The target is a bacterial DUF4115 domain-containing protein, possibly just one domain of it.

Target sequence: MSITEAKPVYYELVIVAASPATEIWLGDDDGHFVQKEIGTLRTSLLPDHYTVEFGLGSPPYPIHLAKATRYTQAELAAGPTCSRPIPKLAPE

Starting minibinder: SREERQLRFIENRIREFGNEEAFRRAMELLERLRAAGASYEVLRGFGWLFNFFEEDRRKGDFSEFERYAREAAEVFGGYRGYFEELLDILRALQ

Folding the sequences together gives this model.
């Protein structure tokens, strides 16, 4: 049998805030809670559209998770074009 | 519009209330919020109040919900009365 079997595929998502004290709020496309962290959010999720906010009053940043992805707050604020994320090496 | 989608999200959360008085009060608040022409960012702020309430209810510890509600009232100062009223309604549902 050569049929491609549908498997749940989870992709790692890493979001790094500009400060280790900055909250990261992850919501789904409808606005429901997915996850909240401080400083760095690391999780594995189904491919889908999500929204990232950096705490209260932050603009919501839409993202499309389609592969293992890492964003910094600065990258999201600069307006990444939903093109492939470029993994960043951790500074020292 | 994204504002209308967020208002619908809030309405759906209100419709999940199991208390008729809380439902009525919250629906009146929602209509005032709609009439005020609140920006998308403000409406997201109200949506997150429900999100934190539900998460804290699941944990049995409402400290994050309370902190968020107070901070949102300060950050969105033109809507302080709205946030404070919704906080009071949700406290009755704890």
């Amino acid at each position: 049998m050569s049929i491609t079997e549908a498997k749940p595929v989870y992709y790692e998502l890493v979001i790094v805030a500009a400060s280790p004290a900055t909250e990261i709020w992850l919501g789904d496309d409808d606005g429901h809670f997915v996850q909240k962290e401080i400083g760095t959010l690391r999780t594995s999720l189904l491919p889908d559209h999500y929204t990232v906010e950096f705490g209260l009053g932050s603009p919501p940043y839409p993202i499309h998770l389609a592969k293992a992805t890492r964003y910094t707050q600065a990258e999201l604020a600069a307006g990444p074009t939903c093109s492939r994320p470029i993994p960043k090496l951790a500074p020292e | 519009s994204r504002e209308e989608r967020q208002l619908r999200f809030i309405e759906n959360r209100i419709r999940e209330f199991g208390n008729e008085e809380a439902f009525r009060r919250a629906m009146e608040l929602l209509e005032r919020l709609r009439a005020a022409g609140a920006s998308y960012e403000v409406l997201r702020g109200f949506g997150w109040l429900f999100n934190f309430f539900e998460e804290d209810r699941r944990k049995g510890d409402f400290s994050e919900f309370e902190r968020y509600a107070r901070e949102a009232a300060e950050v969105f100062g033109g809507y302080r009365g709205y946030f404070e009223e919704l906080l009071d309604i949700l406290r009755a549902l704890q």

All structures and effects on binding here are computed from a model's assessment of the interface, not measured.

Step 1 is E64K, in helix 4 of the binder, where the glutamate forms a salt bridge with target K36. Computed binding goes down sharply, and the model cannot place the variant on the target with confidence. The likely reason is the charge reversal, which turns an attraction into a repulsion between lysines. The starting design remains the best so far.

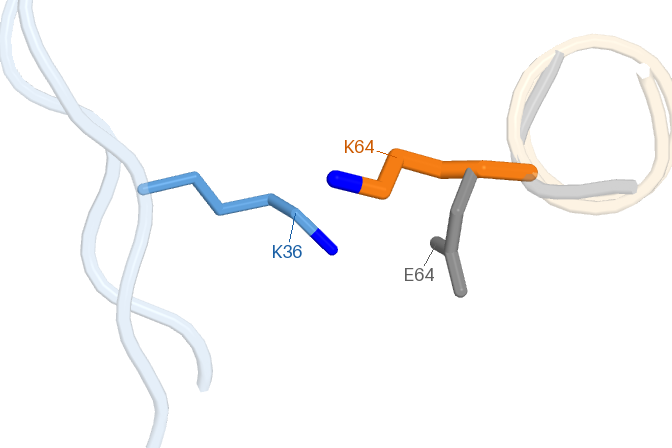
E64K laid onto the earlier pose near target K36, with the old side chain in gray, the new one in orange and target residues in blue. These views use one predicted model apiece and draw its polar contacts as dashes; a bond that most other predictions lack is treated as absent in the text.

Step 2 is E55Y/E71W/A72W. Binder E55, in helix 3, rests against target F33, while in helix 4 E71 only grazes target L56 and A72 packs against it. The variant ranks far worse and has no reliable docked position. Three large aromatic side chains may be more than this surface can accommodate, though the blame cannot be assigned to any one of them. None is kept.

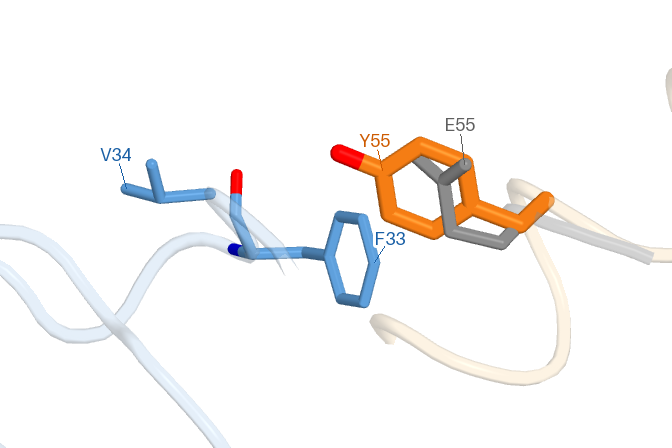
E55Y laid onto the earlier pose, with target F33 and V34.

Step 3 is F9I, in helix 1, where the phenylalanine lies against target G31 and H32. The mutation is predicted to be helpful. I9 sits against target D30 instead, binder R5 gains a salt bridge with D30, and binder R13 comes to rest on target H32. The smaller side chain may let helix 1 settle against this target loop so that the nearby arginines can reach it. F9I is carried forward.

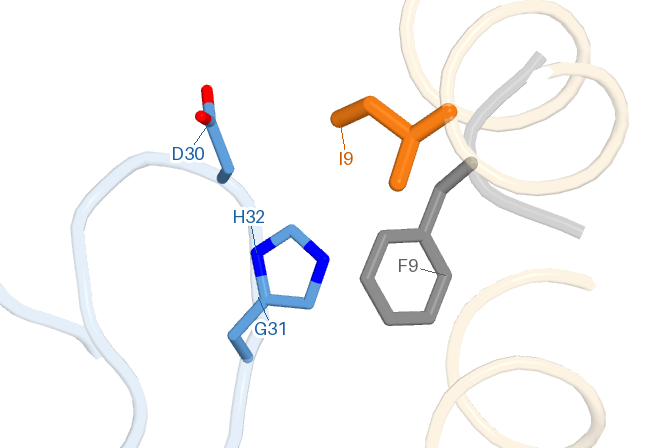
F9I with target D30, G31 and H32.

Step 4 is R5Q. This helix 1 arginine lies against target D29, hydrogen-bonds to its backbone and forms salt bridges with D29 and D30. By the model, the variant is much less likely to bind, and its placement is uncertain. Glutamine can still donate hydrogen bonds, but it is shorter and neutral, which suggests that the acidic loop needs the charge or reach of arginine. R5 stays.

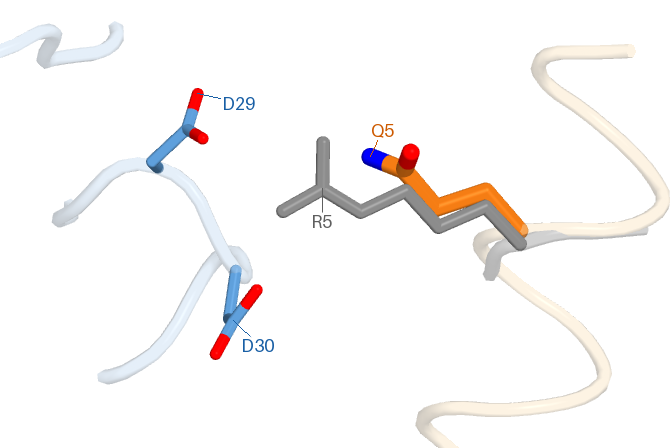
R5Q laid onto the earlier pose, with target D29 and D30.

Step 5 is L49A/E71R/V75F. Binder L49, in helix 3, has no consistent contact with the target. In helix 4, E71 brushes target L56 and V75 packs against it. The combination ranks better and becomes the best design so far. R71 forms a salt bridge with target E23 and leans on L56, while F75 covers both L56 and target G57. A49 makes no lasting contact, and binder Y68 loses its contact with L56. Better charge pairing and a broader nonpolar surface are plausible reasons, but the mutations arrive together and their contributions cannot be separated.

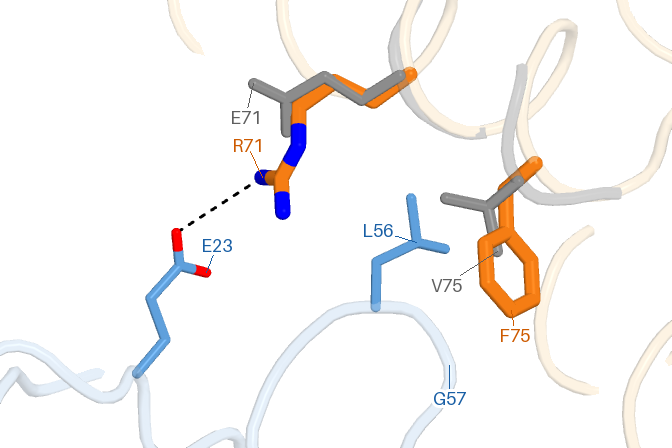
V75F and E71R with target E23, L56 and G57.

Step 6 is E41R, in helix 3, where the glutamate makes only a glancing contact with target P60. Computed binding goes up. R41 packs against target P59, probably because the long hydrocarbon stem of arginine can lie along the proline ring. A positive charge may also suit this generally acidic target, although no new salt bridge appears. E41R joins the best design so far.

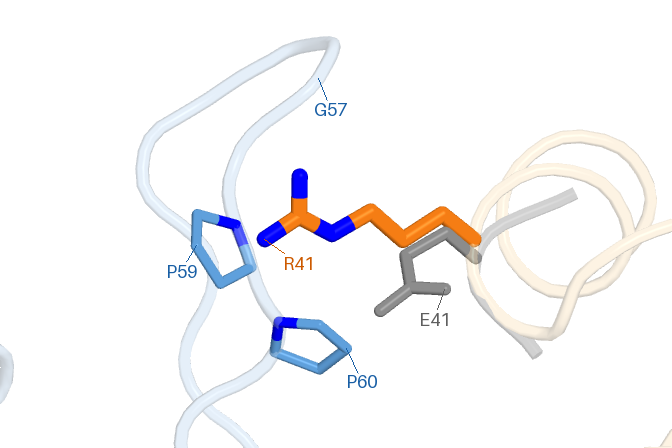
E41R with target G57, P59 and P60.

Step 7 is Y40E, at the neighboring position in helix 3, where the tyrosine packs against target P60. The mutation is computed to be unfavorable. E40 hardly reaches P60, and elsewhere binder R5 loses its salt bridge with target D30 and binder R44 comes away from target T51. Aromatic rings stack well on proline, and a charged glutamate is probably a poor substitute for that flat surface. Y40 is retained.

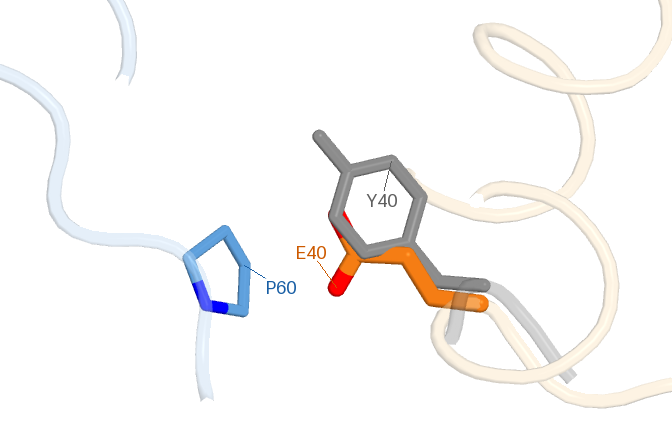
Y40E with target P60.

Step 8 is Y68H, in helix 4, where the tyrosine rests on target W25. This variant ranks far worse than the best design so far, with no dependable model of the complex. Histidine keeps a ring, but it is smaller and more polar, so it likely covers the tryptophan less well. The tyrosine stays.

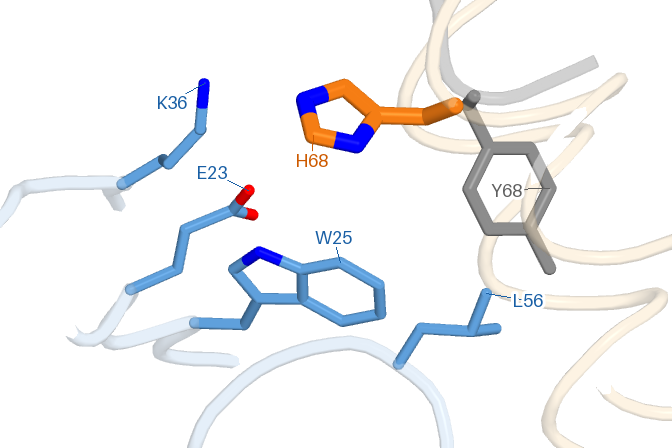
Y68H laid onto the earlier pose, with target E23, W25, K36 and L56.

Step 9 is G45A, at a helix 3 glycine that has no persistent contact with the target. The mutation is predicted to be very harmful and is dropped. A45 has no such contact either. Binder R13 gains a hydrogen bond to target H32 and binder Y68 regains target L56, while binder R5 loses its salt bridge with target D30. These shifts do not account for so large a fall. One possibility is that even an added methyl group disturbs the packing around helix 3.

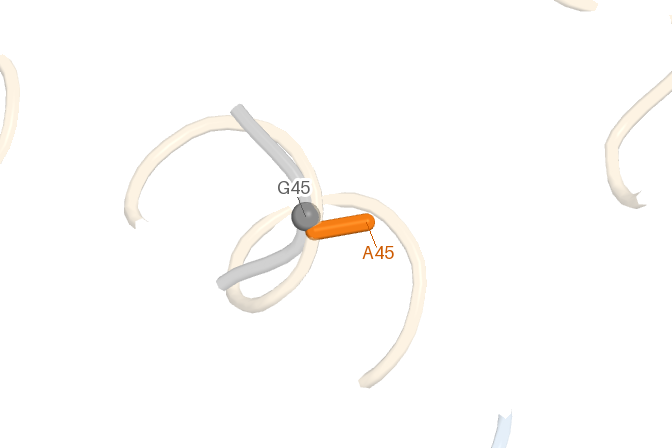
G45A, with no target residue close enough to be drawn.

Step 10 is E20P/Y68H/F76Y. Binder E20, in helix 2, does not engage the target, Y68 lies on target W25, and F76, in the loop after helix 4, packs against target L56. Computed binding drops steeply, and the model settles on no clear arrangement of the two proteins. Y68H was strongly unfavorable alone and could be sufficient to explain this, so little can be learned about the proline or the added hydroxyl at position 76. The whole set is discarded.

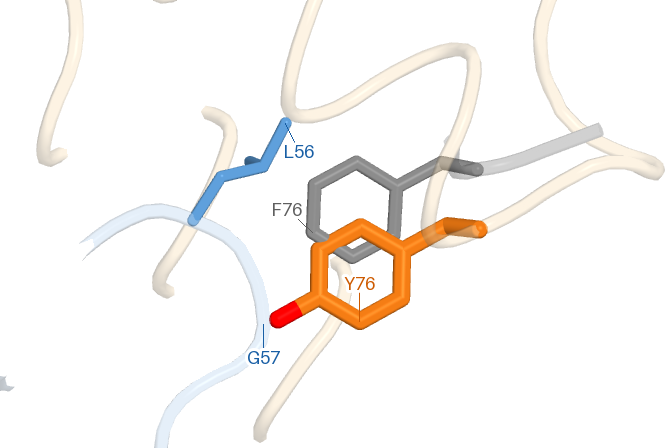
F76Y laid onto the earlier pose, with target L56 and G57.

Step 11 is F23R, in helix 2, where the phenylalanine has no regular contact with the target. The mutation is predicted to be harmless, ranking about level with the best design so far. R23 also stays out of the interface, which probably explains why such a large change in chemistry matters so little. With no clear gain, it is not carried forward.

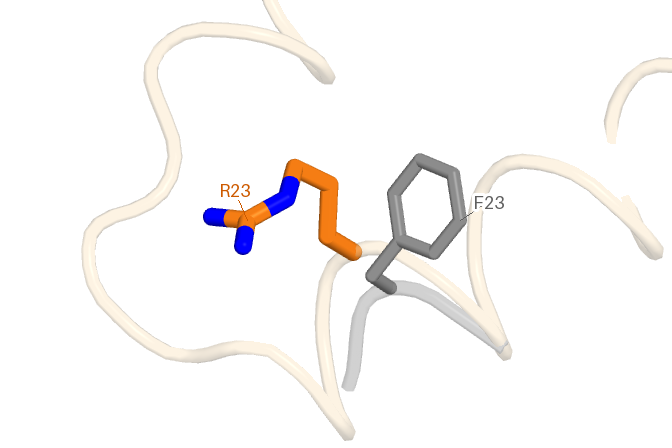
F23R, with no target residue near enough to be shown.

Step 12 is N51K. This helix 3 asparagine hydrogen-bonds to the backbone of target G31 and F33 and packs against target H32 and F33. The variant is far less likely to bind, by the model, and cannot be docked with any certainty. Asparagine's short amide can both donate and accept hydrogen bonds, a good match for exposed backbone. Lysine is longer and its tip only donates, so it probably cannot reproduce that fit. N51 remains.

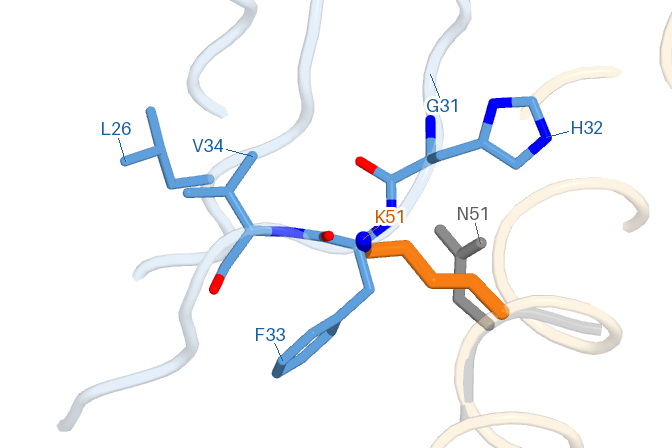
N51K laid onto the earlier pose, with target L26, G31, H32, F33 and V34.

Step 13 is I10L, at a helix 1 position with no sustained target contact. Computed binding is essentially unchanged. L10 does not engage the target either, and although binder R41 adds a contact with target P60, no clear benefit follows. An exchange between similar nonpolar side chains seems to be tolerated here. The best design so far keeps I10.

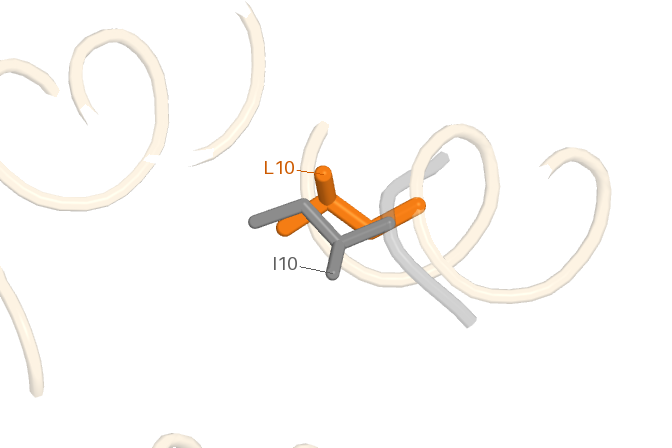
I10L, with no target residue close enough to appear.

Step 14 is E64R, again at the helix 4 glutamate that pairs with target K36. The mutation is computed to be strongly unfavorable, leaving the binder's position on the target unresolved. Arginine behaves as lysine did in step 1, which points to the loss of the salt bridge and the arrival of a like charge as the shared cause. Binder R67 is already close to K36, so E64 may also offset that repulsion. It stays.

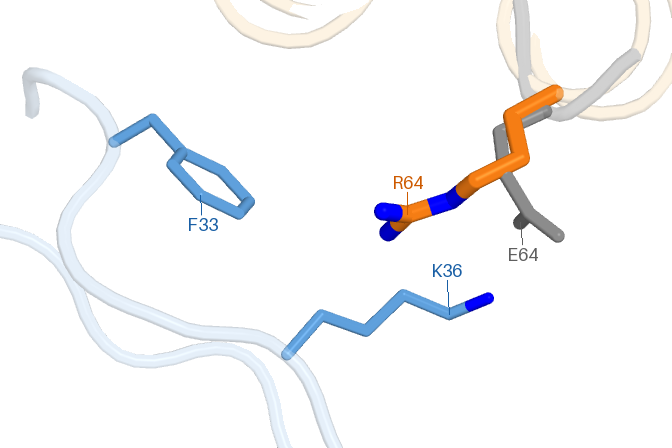
E64R laid onto the earlier pose, with target F33 and K36.

Step 15 is Y40E/G47I/F76Y. Binder Y40 sits on target P60, G47 in helix 3 has no stable target contact, and F76 sits on target L56. The variant ranks far worse, yields no trustworthy complex and is set aside. Y40E alone caused a smaller fall, so the other mutations probably add to the damage. A branched side chain in place of glycine could crowd its neighbors, and a hydroxyl could be awkward beside L56, but neither is tested alone.

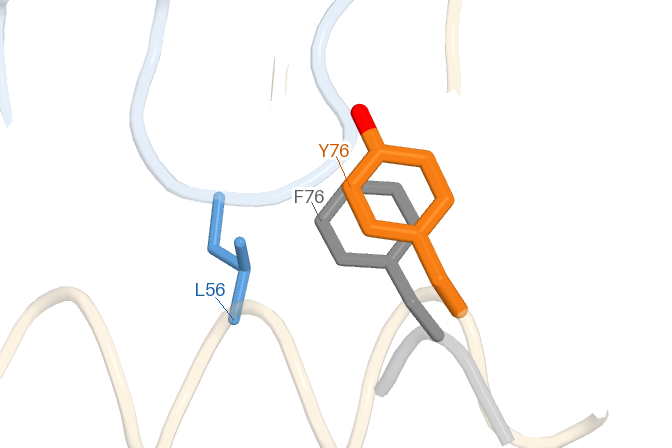
F76Y laid onto the earlier pose, with target L56.

Step 16 is R44H. This helix 3 arginine forms a salt bridge with target E53 and packs against target T51 and P60. Computed binding goes down by a wide margin. H44 hydrogen-bonds to E53 and touches E53 and P60, but the salt bridge and the T51 contact are gone. A shorter, mostly neutral side chain apparently cannot stand in for the charge and length of arginine, even when it finds the same acidic partner. R44 is kept.

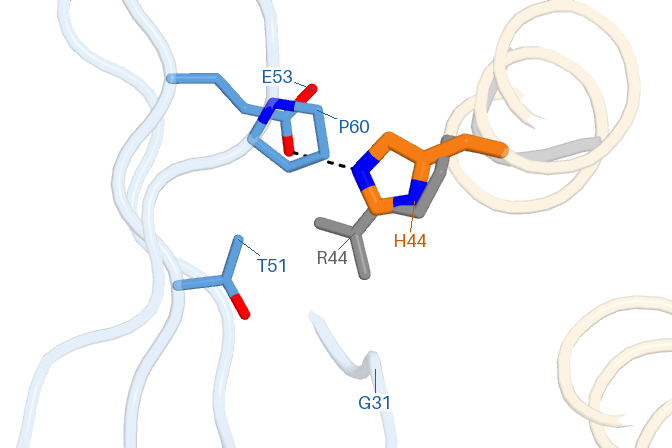
R44H with target G31, T51, E53 and P60.

Step 17 is R8H, at a helix 1 arginine with no steady partner on the target. The model rates the variant much less likely to bind. H8 finds no partner either, and binder R41 loses its contact with target P59. The contacts do not explain an effect of this size, though the loss of a positive charge near an acidic target may contribute. The mutation is not adopted.

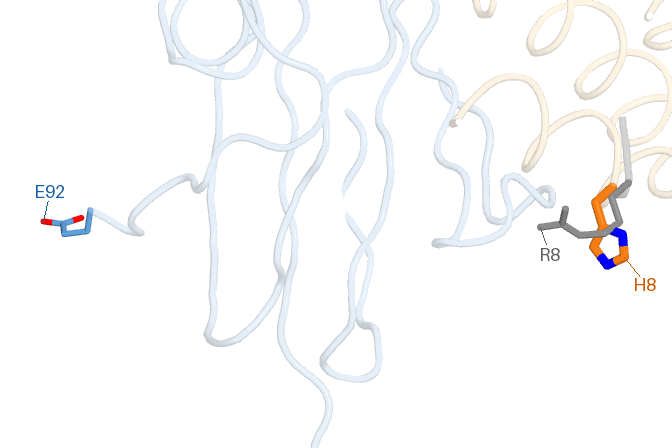
R8H with target E92.

Step 18 is W48F/E64R/Y68H. Binder W48, in helix 3, packs against target W25, L26, F33 and E53 and hydrogen-bonds to E53. Binder E64 pairs with target K36, and Y68 rests on W25. The combination is predicted to be very harmful, with no convincing bound arrangement, and is dropped. Phenylalanine is smaller than tryptophan and lacks its hydrogen-bonding NH, but E64R and Y68H were each strongly unfavorable alone, so the cost of W48F remains unknown.

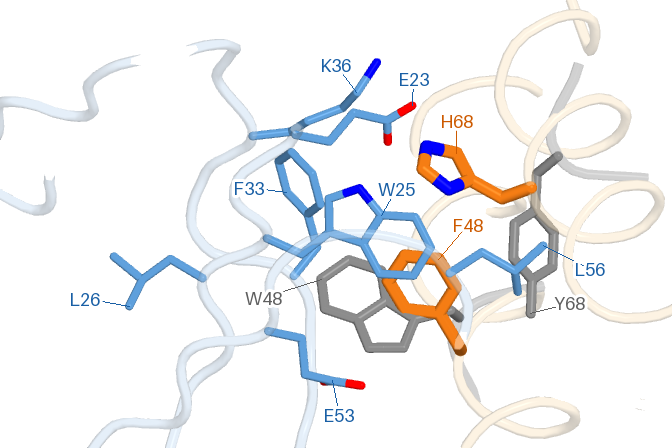
W48F and Y68H laid onto the earlier pose, with target E23, W25, L26, F33, K36, E53 and L56.

The best design overall is the one from step 6, which carries F9I/E41R/L49A/E71R/V75F. It ranks far better than the starting design, and its interface is predicted with confidence.

Final sequence: SREERQLRIIENRIREFGNEEAFRRAMELLERLRAAGASYRVLRGFGWAFNFFEEDRRKGDFSEFERYARRAAEFFGGYRGYFEELLDILRALQ

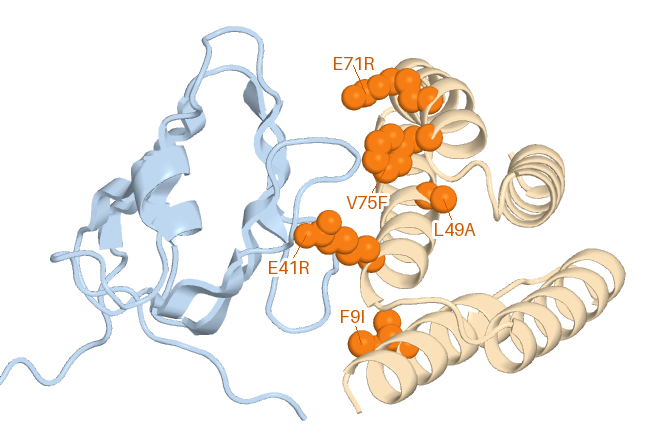
The final complex, with the target in pale blue, the binder in pale orange and the side chains that differ from the start as orange spheres.

The predictions favor a binder that covers this target's exposed nonpolar residues and matches the charges around them. At the center, binder W48, F52 and Y68 gather on target W25, with W48 also reaching L26, F33 and E53. Of these, only Y68 is tested alone, and tyrosine is strongly preferred to histidine. Binder N51 supplies a short amide for the target backbone at G31 and F33.

The target's acidic groups call for long, positive side chains: binder R5 for D29 and D30, R44 for E53, and R67 and R71 for E23. Target K36 calls for the opposite, an acid at binder position 64. Toward the edges, the model favors an aromatic Y40 on target P60, a long R41 on target P59, and isoleucine over phenylalanine at binder position 9, beside target D30. Binder F75 and F76 cover target L56, although F75 and R71 are supported only as part of a combination.

The predictions argue against a positive charge at binder position 64, shorter neutral replacements for R5 or R44, lysine at 51, glutamate at 40, and adding large aromatics at 55, 71 and 72 all at once. They also favor leaving binder G45 and R8 alone, since a position can matter to computed binding without holding any lasting contact with the target.